# Design review: an antibody Fv against UPF0235 protein I41_22830

The target is UPF0235 protein I41_22830, from Pirellulales; the sequence may be one domain of it.

Target sequence: MTPLESHPQGAVIRVKARPGARRNALAGHHDGALRVDVTAAPEKGKANDAIIVLLAKSFGIAKSSIELISSPANPQKRFLLAGVDLAAVEKRLSELL

Starting Fv, heavy chain (HC) and light chain (LC), each numbered sequentially from its first residue: VH: QVQLLESGAVLARPGTSVKISCKASGFTFTKYGIHWVKQRPGQGLEWIGGNNPVNGKIMYDPKFQGRVTITADTSTSTVFMELSSLRSEDTAVYYCARFSKVSLDYWGQGTLVTVSS VL: DIQMTQSPSSLSASVGDRVTITCKASQDISGFLSWYQQKPEKAPKSLIYYTDSLADGVPSRFSGSGSGTDYTLTISSLQPEDFATYYCLQTRTYTFTFGGGTKVEIK

Co-folded model of the target and the binder:
């Protein structure tokens, strides 16, 4: 089950984050969500910002193209990757994991 | 603060055209799409169309395809909607709204267009 | 096109009541559903985006839930200022489509 889903404006990725980790890293996927470690504190906004930076770097897209579309406090996080081709992002994700 | 200011009410005759403006402020204009929504008197909301700011593509409800044109002027942060070949059922309030978070998060106050014979 | 069936079309309730409004999509919309409040002679106002995410400044008595084709807006304790018409919108795919609306009246 892929964490990626197409949308008219790009693709949406489901993320489960573990804040306060030793390093920022993609940590595989499970149950249809990308697991992500971030060093940022679990305080609202800081972990989400760190996830955006990590996703931008991982997929080679601008941070401004990534938008959190779920509630900031929701642990089931969803990000819109604007303007991306789903197949290209799926390929890139499989290369990173 | 995010604001969308629409142009004033219009009285038009059937068969003519109307062009409504929506001036944006308080956000980076080129980052977000502006979508248009119709509401006939006493009726519900109907999506007309909107732009995708990343690729510049404009999508329309097929019911309006060929009669509606959405354009933008980035130098004035203004989006326009032109509706041609006006009919009586085009009498409605037309809203512009910003597309963000896969939703319409901020709305203009609406422009009443009245089409009368 | 995805058809959005919103129910009920109207309801009457008292201050303090729990109010539930539903939208059913003709196909899976994967949570791409938002809720709006509209008062007479006013523009719609965003309440909830992406199923259950509360828009800024919206009171916590409003909540959203659902998945697949079935979605719900709940007002846990109705207040006098909640007298309005409510709409859902699917943004899963073009053409985006609104539900038919639910008018909430105070008894």
């Amino acid at each position: 089950m892929t964490p990626l889903e197409s949308h008219p404006q790009g693709a949406v990725i489901r993320v489960k984050a573990r804040p306060g980790a030793r390093r920022n890293a993609l940590a595989g996927h499970h149950d249809g969500a990308l697991r992500v470690d971030v060093t940022a504190a679990p305080e609202k906004g800081k972990a989400n910002d760190a996830i955006i930076v990590l996703l931008a770097k991982s997929f080679g897209i601008a941070k401004s193209s990534i938008e959190l579309i779920s509630s900031p406090a929701n642990p089931q996080k969803r990000f819109l990757l604007a303007g991306v081709d789903l197949a290209a992002v799926e390929k890139r994700l499989s290369e990173l994991l | 603060q995010v604001q969308l200011l629409e142009s004033g009410a219009v009285l038009a005759r059937p068969g003519t055209s109307v062009k409504i403006s929506c001036k944006a402020s308080g956000f980076t204009f080129t980052k977000y799409g502006i979508h248009w929504v119709k509401q006939r008197p006493g009726q519900g909301l109907e999506w007309i169309g909107g732009n995708n700011p990343v690729n510049g593509k404009i999508m329309y409800d097929p019911k309006f395809q060929g009669r509606v044109t959405i354009t933008a002027d980035t130098s004035t942060s203004t989006v326009f909607m032109e509706l041609s070949s006006l009919r009586s059922e085009d009498t409605a309030v037309y809203y512009c709204a910003r597309f963000s978070k896969v939703s319409l998060d901020y709305w203009g106050q609406g422009t009443l267009v009245t089409v009368s014979s | 096109d995805i058809q959005m069936t919103q129910s009920p079309s109207s309801l009457s309730a008292s201050v303090g009541d729990r109010v539930t409004i539903t939208c059913k999509a003709s196909q899976d919309i994967s949570g791409f559903l938002s809720w709006y409040q509209q008062k007479p002679e006013k523009a719609p106002k965003s309440l909830i985006y992406y199923t259950d995410s509360l828009a800024d400044g919206v009171p916590s008595r409003f909540s959203g839930s659902g998945s697949g084709t079935d979605y719900t807006l709940t007002i846990s304790s109705l207040q006098p200022e909640d007298f309005a018409t409510y709409y859902c919108l699917q943004t899963r795919t073009y053409t985006f489509t609104f539900g038919g609306g639910t008018k909430v009246e105070i008894k």

Every structure and outcome below is computed, drawn from a model's own judgement of the interface; nothing has been measured, and whether any of these designs binds is unknown.

## LC S53→L

This variant replaces serine with leucine at LC position 53, in CDR-L2. The mutation is predicted to diminish binding sharply, so the parent stays as it is. In the parent, the S53 side chain H-bonds to the backbone of target S71 and packs against that residue. With L53, the model no longer places the residue reliably. A likely reason is that leucine cannot make the H-bond serine offers to this loop.

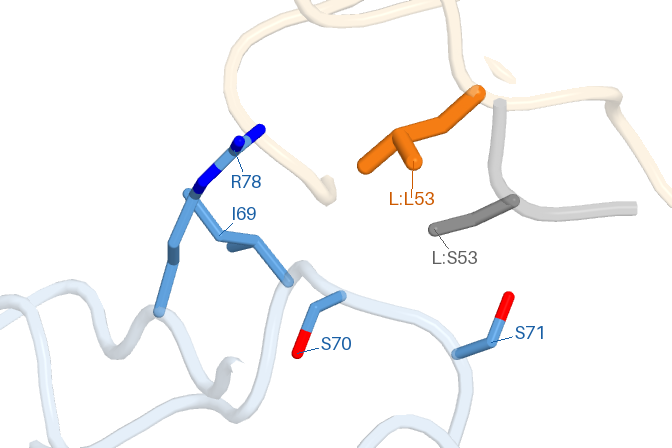
Close-up of LC S53→L, with the old side chain in gray, the new one in orange and target residues I69, S70, S71 and R78 in blue. The close-ups each come from a single predicted structure, whose polar contacts are dashed; only those that persist from model to model count as bonds in the text.

## LC S30→L

Here serine becomes leucine at LC position 30, in CDR-L1. Predicted affinity decreases, plainly but less severely than with S53→L, and the parent is kept. S30 H-bonds to target E5, an acidic residue on a strand. L30 has only slight contact with E5. Leucine has no polar group to offer the glutamate, which probably accounts for the loss.

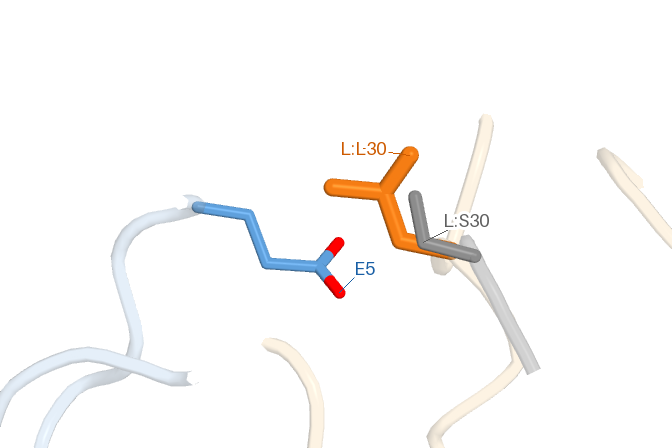
Close-up of LC S30→L beside target residue E5.

## HC F99→N with HC V102→N

Both mutations fall in CDR-H3 and swap a hydrophobic residue for asparagine. Together they are predicted to diminish binding sharply, and neither is kept. In the parent, F99 packs on target Q9, while V102 packs on H7 and I69. Neither asparagine is placed with any confidence. Losing hydrophobic surface at both positions may be the cause, but the variant cannot say which loss matters more.

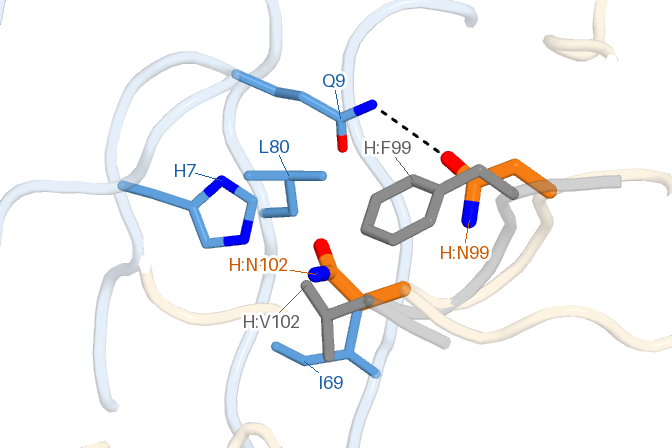
Close-up of HC F99→N and HC V102→N, with target residues H7, Q9, I69 and L80.

## LC F32→Y

This variant adds a hydroxyl to the aromatic ring at LC position 32, in CDR-L1. Predicted affinity increases strongly, and Y32 is carried into the new parent. F32 already packs on target E5, H7 and V12. Y32 keeps all of that packing and adds an H-bond to E5. Elsewhere, HC K31 now packs on S64 and LC Y94 H-bonds to Q9, while LC S30 loses its H-bond to E5. The gain plausibly comes from meeting the acidic E5 with a polar group without giving up the ring.

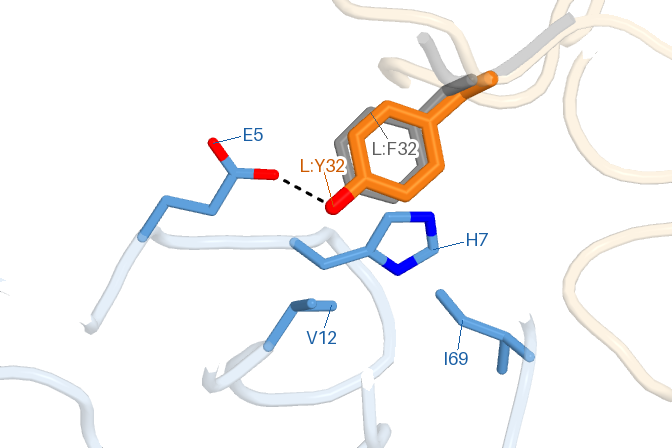
Close-up of LC F32→Y, with target residues E5, H7, V12 and I69.

## HC K31→Y with HC V102→M

One mutation puts tyrosine in CDR-H1, the other methionine in CDR-H3. The pair is predicted to diminish binding sharply, and the parent is unchanged. The contacts do not explain this. Y31 still packs on target S64, as K31 does, and M102 reaches further than V102, touching Q9 and L80 as well as H7 and I69. More contact does not bring a better prediction here, and the two mutations cannot be separated.

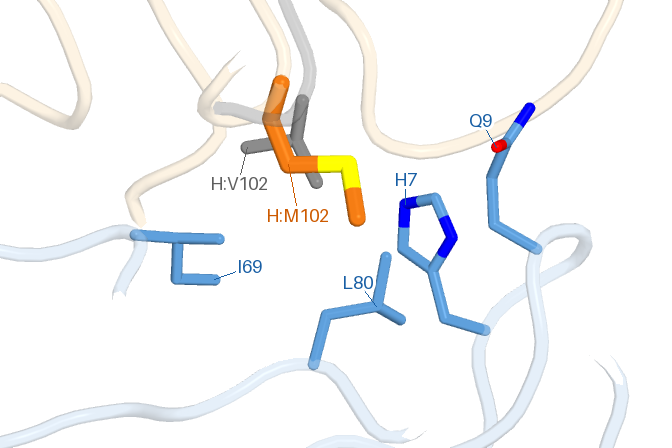
Close-up of HC V102→M, with target residues H7, Q9, I69 and L80.

## LC T91→Y

At LC position 91, in CDR-L3, threonine gives way to the much larger tyrosine. Predicted affinity decreases sharply, and T91 stays. The backbone of T91 H-bonds to target H7; Y91 has no dependable placement, and that contact is gone. Since the parent's H-bond comes from the backbone, the trouble may be the bulk of the new side chain.

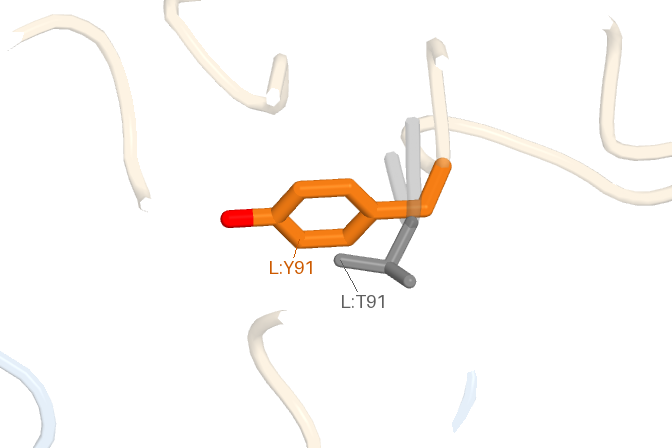
Close-up of LC T91→Y, where no target residue is close enough to be drawn.

## HC F99→Y

This variant tests HC position 99 alone, adding a hydroxyl to the phenylalanine in CDR-H3. It is predicted to diminish binding sharply, leaving F99 in the parent. F99 packs on target Q9, whereas the model cannot settle Y99 against the target. The ring is still present, so the added polar group may be what this spot tolerates poorly. The same kind of change that helps at LC position 32 does not help here.

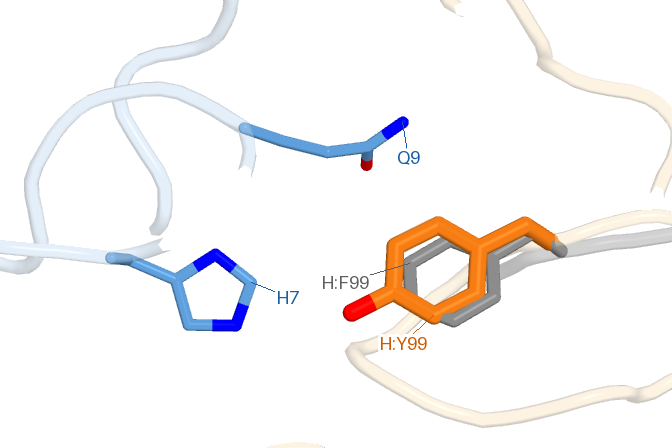
Close-up of HC F99→Y, with target residues H7 and Q9.

## LC T91→V

Valine is close to threonine in size but lacks its hydroxyl. At LC position 91 the swap is predicted to diminish binding plainly, though less than tyrosine does, and T91 is retained. V91 keeps the backbone H-bond to target H7, but HC V102 loses its packing on that same histidine. Losing threonine's polar group next to H7 may contribute to the drop.

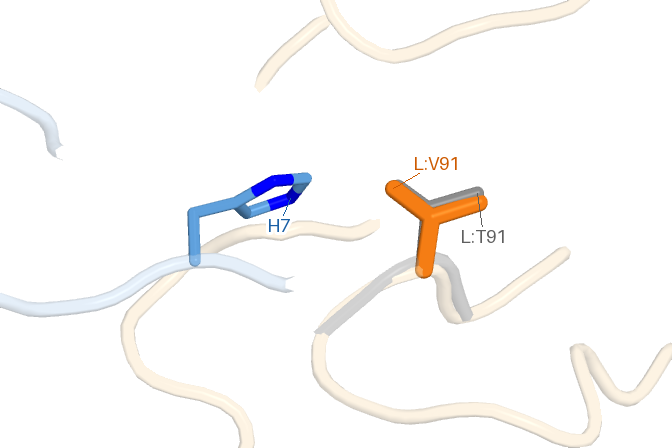
Close-up of LC T91→V beside target residue H7.

## HC K31→R with HC F99→L

The first mutation keeps a positive charge in CDR-H1; the second replaces an aromatic residue with an aliphatic one in CDR-H3. Predicted affinity increases, and both mutations enter the new parent. R31 packs on target S64 and S65, where K31 reaches only S64. L99 still packs on Q9 and adds a backbone H-bond to it.

The whole pose also shifts. HC K101 gains packing on E67, HC V102 gains a backbone H-bond to Q9, and LC S53 gains an H-bond to the backbone of I69. In exchange, HC V54 no longer packs on A82, LC S53 no longer packs on S71, and LC Y94 loses its H-bond to Q9. A flexible hydrophobic side chain may suit position 99, but the gain belongs to the pair.

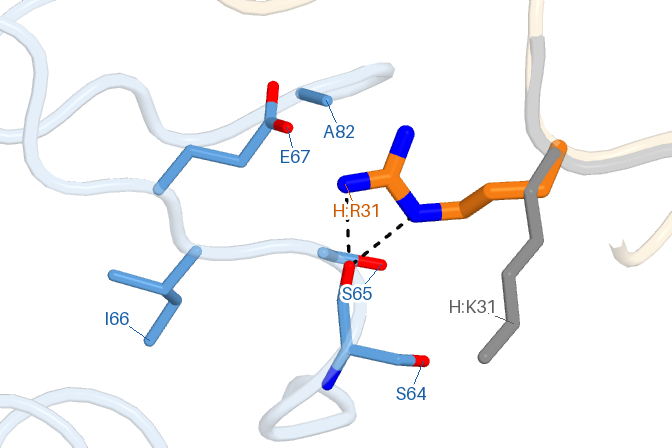
Close-up of HC K31→R, with the old binder laid onto the new pose and target residues S64, S65, I66, E67 and A82.

## HC R31→N

This variant shortens HC position 31 and removes its charge. Predicted binding is essentially unchanged, so R31 remains. The arginine packs on target S64 and S65, both in a helix; N31 has only a marginal contact with S64. That so much contact can go at so little predicted cost suggests this edge of the interface contributes little.

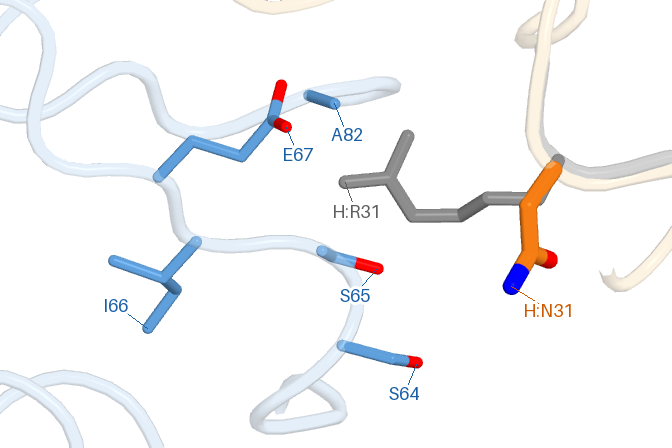
Close-up of HC R31→N, with target residues S64, S65, I66, E67 and A82.

## LC Y94→S

Tyrosine becomes serine at LC position 94, in CDR-L3. The prediction barely moves, and Y94 stays in the parent. Y94 packs on target P8, a contact S94 almost entirely gives up. HC M59 begins to pack on P8, while HC R31 loses its packing on S65. The new hydrophobic contact from M59 may compensate for the missing ring.

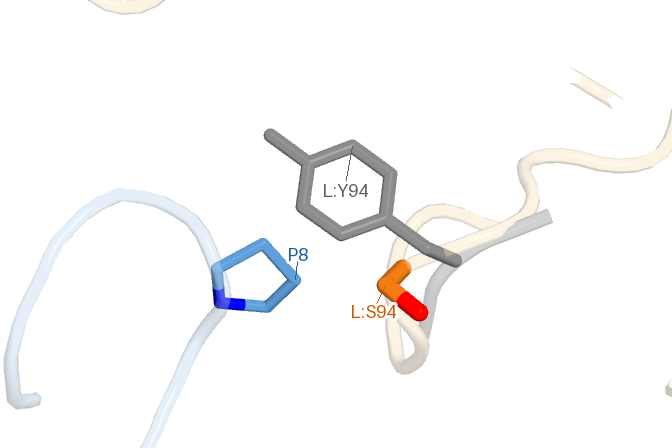
Close-up of LC Y94→S beside target residue P8.

## HC V54→K with HC L99→R

Two hydrophobic residues become long, positively charged ones, in CDR-H2 and CDR-H3. The pair is predicted to diminish binding sharply, and neither is kept. V54 packs on target G83, and L99 packs on Q9 while its backbone H-bonds to that residue. The model places neither K54 nor R99 with confidence. Charge probably fits poorly where the parent relies on hydrophobic packing, although the share of each mutation is unknown.

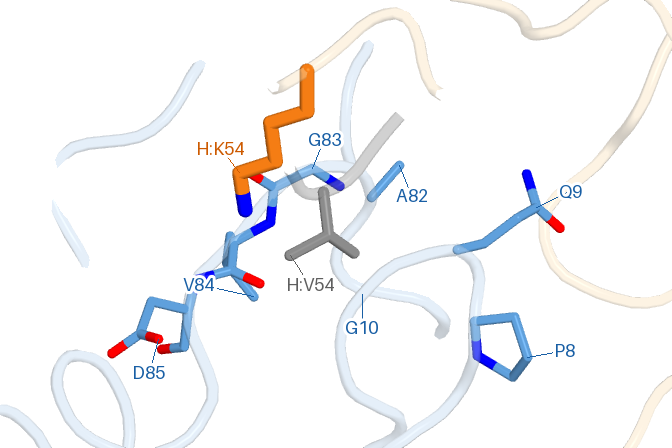
Close-up of HC V54→K, laid onto the earlier design's pose, with target residues P8, Q9, G10, A82, G83, V84 and D85.

## LC Y32→N with LC S53→D

Asparagine replaces the CDR-L1 tyrosine, and aspartate replaces the CDR-L2 serine. Predicted affinity decreases sharply, and the parent is unchanged. Y32 H-bonds to target E5 and packs on E5, H7 and V12; the S53 side chain H-bonds to the backbone of I69 and S71. Neither replacement has a reliable position. Asparagine is polar but has no ring, so it probably cannot replace the tyrosine's packing, while the effect of D53 cannot be singled out.

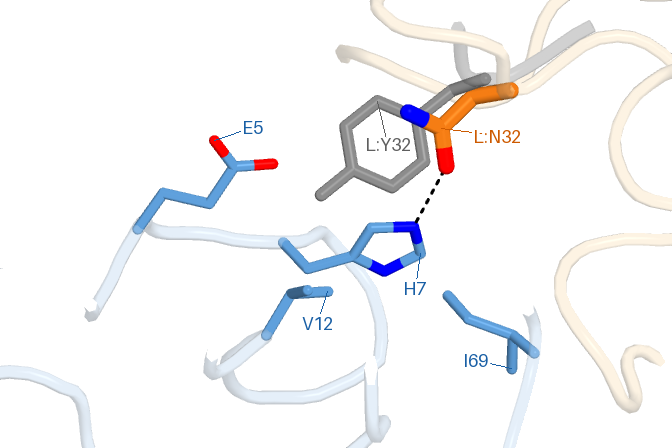
Close-up of LC Y32→N, with target residues E5, H7, V12 and I69.

## LC Y32→R with LC Y50→R

Both tyrosines, one in CDR-L1 and one in CDR-L2, become arginine. The double mutation is predicted to diminish binding sharply and is not carried forward. Y50 packs on target I69 and R78 and also H-bonds to R78; Y32 holds its contacts with E5, H7 and V12. Confidence in both positions is lost. At position 50, a positive charge near the target's own R78 is likely to be unfavorable, but Y32→R may be just as much to blame.

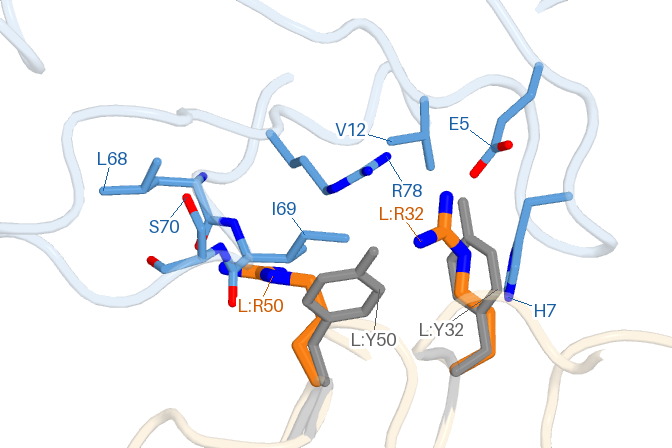
Close-up of LC Y32→R and LC Y50→R, laid onto the earlier design's pose, with target residues E5, H7, V12, L68, I69, S70 and R78.

## LC R92→Y with LC F96→D

Both mutations are in CDR-L3: one removes a positive charge, the other puts a negative charge in place of a ring. Predicted affinity decreases sharply, so R92 and F96 remain. The R92 side chain H-bonds to the backbone of target S6, and F96 packs on P8. Y92 only grazes H7 and P8, and D96 finds no lasting contact.

LC S53 gains packing on S71, but HC R31 loses S65, HC L99 loses its backbone H-bond to Q9, and HC K101 loses its packing on E67. Aspartate is probably a poor partner for hydrophobic P8, though the pair leaves the blame shared.

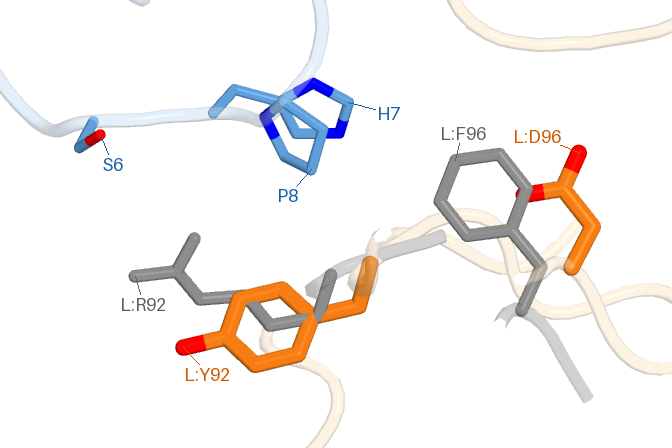
Close-up of LC R92→Y and LC F96→D, with target residues S6, H7 and P8.

## LC S53→F with LC Y94→F

Phenylalanine goes into CDR-L2 at position 53 and replaces tyrosine in CDR-L3 at position 94. The result is a sharp predicted loss of binding, and the parent stands. F53 packs broadly on target I69, S70, S71 and P72 but gives up serine's H-bonds to the backbone of I69 and S71. F94 still packs on P8. HC R31 loses S65, and LC Y49 loses its packing on I69. Added hydrophobic contact at position 53 apparently does not repay the lost H-bonds, with the caveat that both mutations are present.

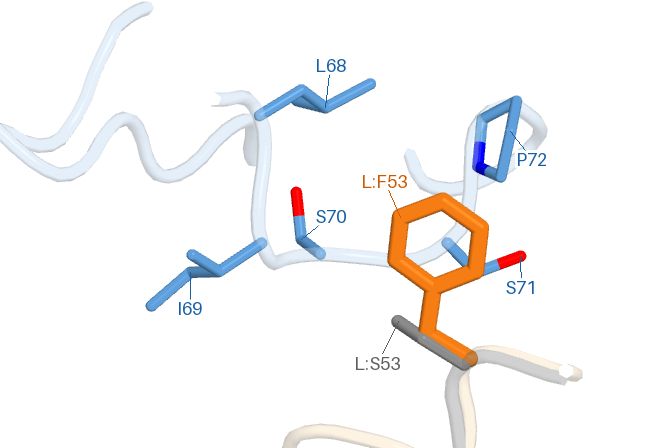
Close-up of LC S53→F, with target residues L68, I69, S70, S71 and P72.

## LC Y32→K with LC S53→L

Lysine replaces the CDR-L1 tyrosine, alongside leucine at LC position 53. This variant is predicted to diminish binding sharply, and neither mutation is kept. Y32's H-bond to target E5 and its packing on E5, H7 and V12 disappear, as do S53's H-bonds to the backbone of I69 and S71. Neither new residue is placed dependably. A positive charge near E5 might look attractive, but lysine lacks the aromatic ring; L53 may add to the loss, as it is harmful alone in the starting design.

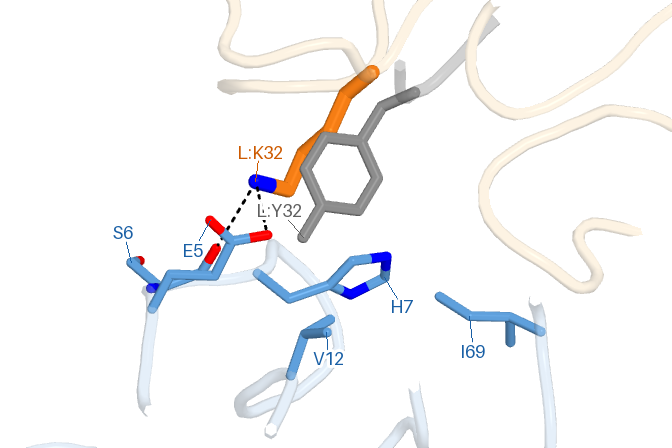
Close-up of LC Y32→K, with target residues E5, S6, H7, V12 and I69.

## LC G31→L with LC Y94→W

Leucine replaces glycine in CDR-L1, and tryptophan replaces tyrosine in CDR-L3. Predicted affinity increases, and both mutations are carried forward. L31 makes no steady contact with the target, just as G31 makes none. W94 packs on target P8, as Y94 does, while HC L99 loses its backbone H-bond to Q9. The larger aromatic surface against proline may help, but the contacts do not settle how the two mutations share the gain.

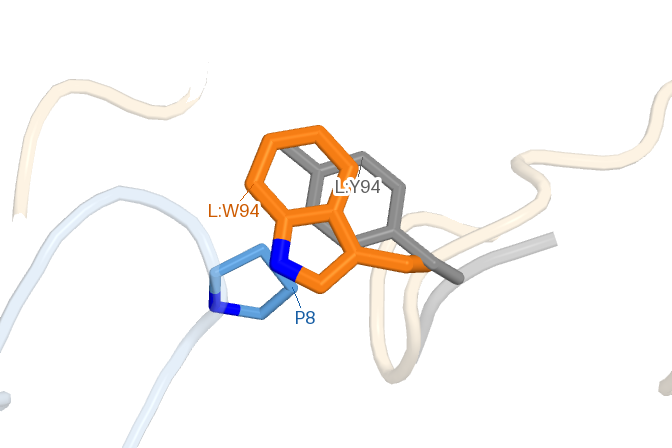
Close-up of LC Y94→W beside target residue P8.

## The best design

The last variant is the overall best, with a predicted gain over the starting Fv that is large. It carries HC K31→R and F99→L, and LC G31→L, F32→Y and Y94→W.

Final Fv, heavy chain and light chain: VH: QVQLLESGAVLARPGTSVKISCKASGFTFTRYGIHWVKQRPGQGLEWIGGNNPVNGKIMYDPKFQGRVTITADTSTSTVFMELSSLRSEDTAVYYCARLSKVSLDYWGQGTLVTVSS VL: DIQMTQSPSSLSASVGDRVTITCKASQDISLYLSWYQQKPEKAPKSLIYYTDSLADGVPSRFSGSGSGTDYTLTISSLQPEDFATYYCLQTRTWTFTFGGGTKVEIK

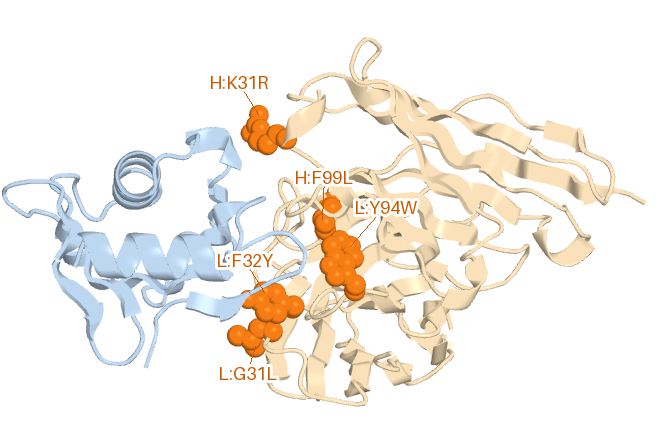
The whole final complex, with the target in pale blue, the binder in pale orange and the side chains that differ from the start as orange spheres.

## What this target wants from a binder

The predictions favor a light chain that meets target E5, H7 and V12 with tyrosine at LC position 32. The ring supplies packing and the hydroxyl accompanies an H-bond to E5. Phenylalanine is weaker there, and asparagine, arginine and lysine all appear in failing pairs.

At LC position 53, they favor a small side chain that can H-bond to the backbone of I69 and S71. Leucine is harmful alone, and no larger or charged replacement succeeds in combination. Threonine is the best choice tried at LC position 91, where valine costs something and tyrosine much more. Serine at LC position 30 is preferable to leucine in the starting design, but its H-bond to E5 is absent once Y32 is in place.

On the heavy chain, position 99 favors a hydrophobic side chain against Q9. Leucine is part of a winning pair, tyrosine fails alone, and asparagine and arginine fail in company. Valine is worth keeping at HC position 102, where it packs on H7, I69 and L80 in the final model, and at HC position 54, beside G83, V84 and D85. The evidence against their replacements comes only from pairs.

The edges are more forgiving. HC position 31 accepts arginine or asparagine with little predicted difference. LC position 94 tolerates serine, and tryptophan against P8 belongs to a winning pair. It is prudent to keep LC Y50 near R78, LC R92 at the backbone of S6 and LC F96 against P8, though none has been tested alone. Above all, avoid putting charge where the binder relies on hydrophobic packing, and do not assume that more contact means a better prediction.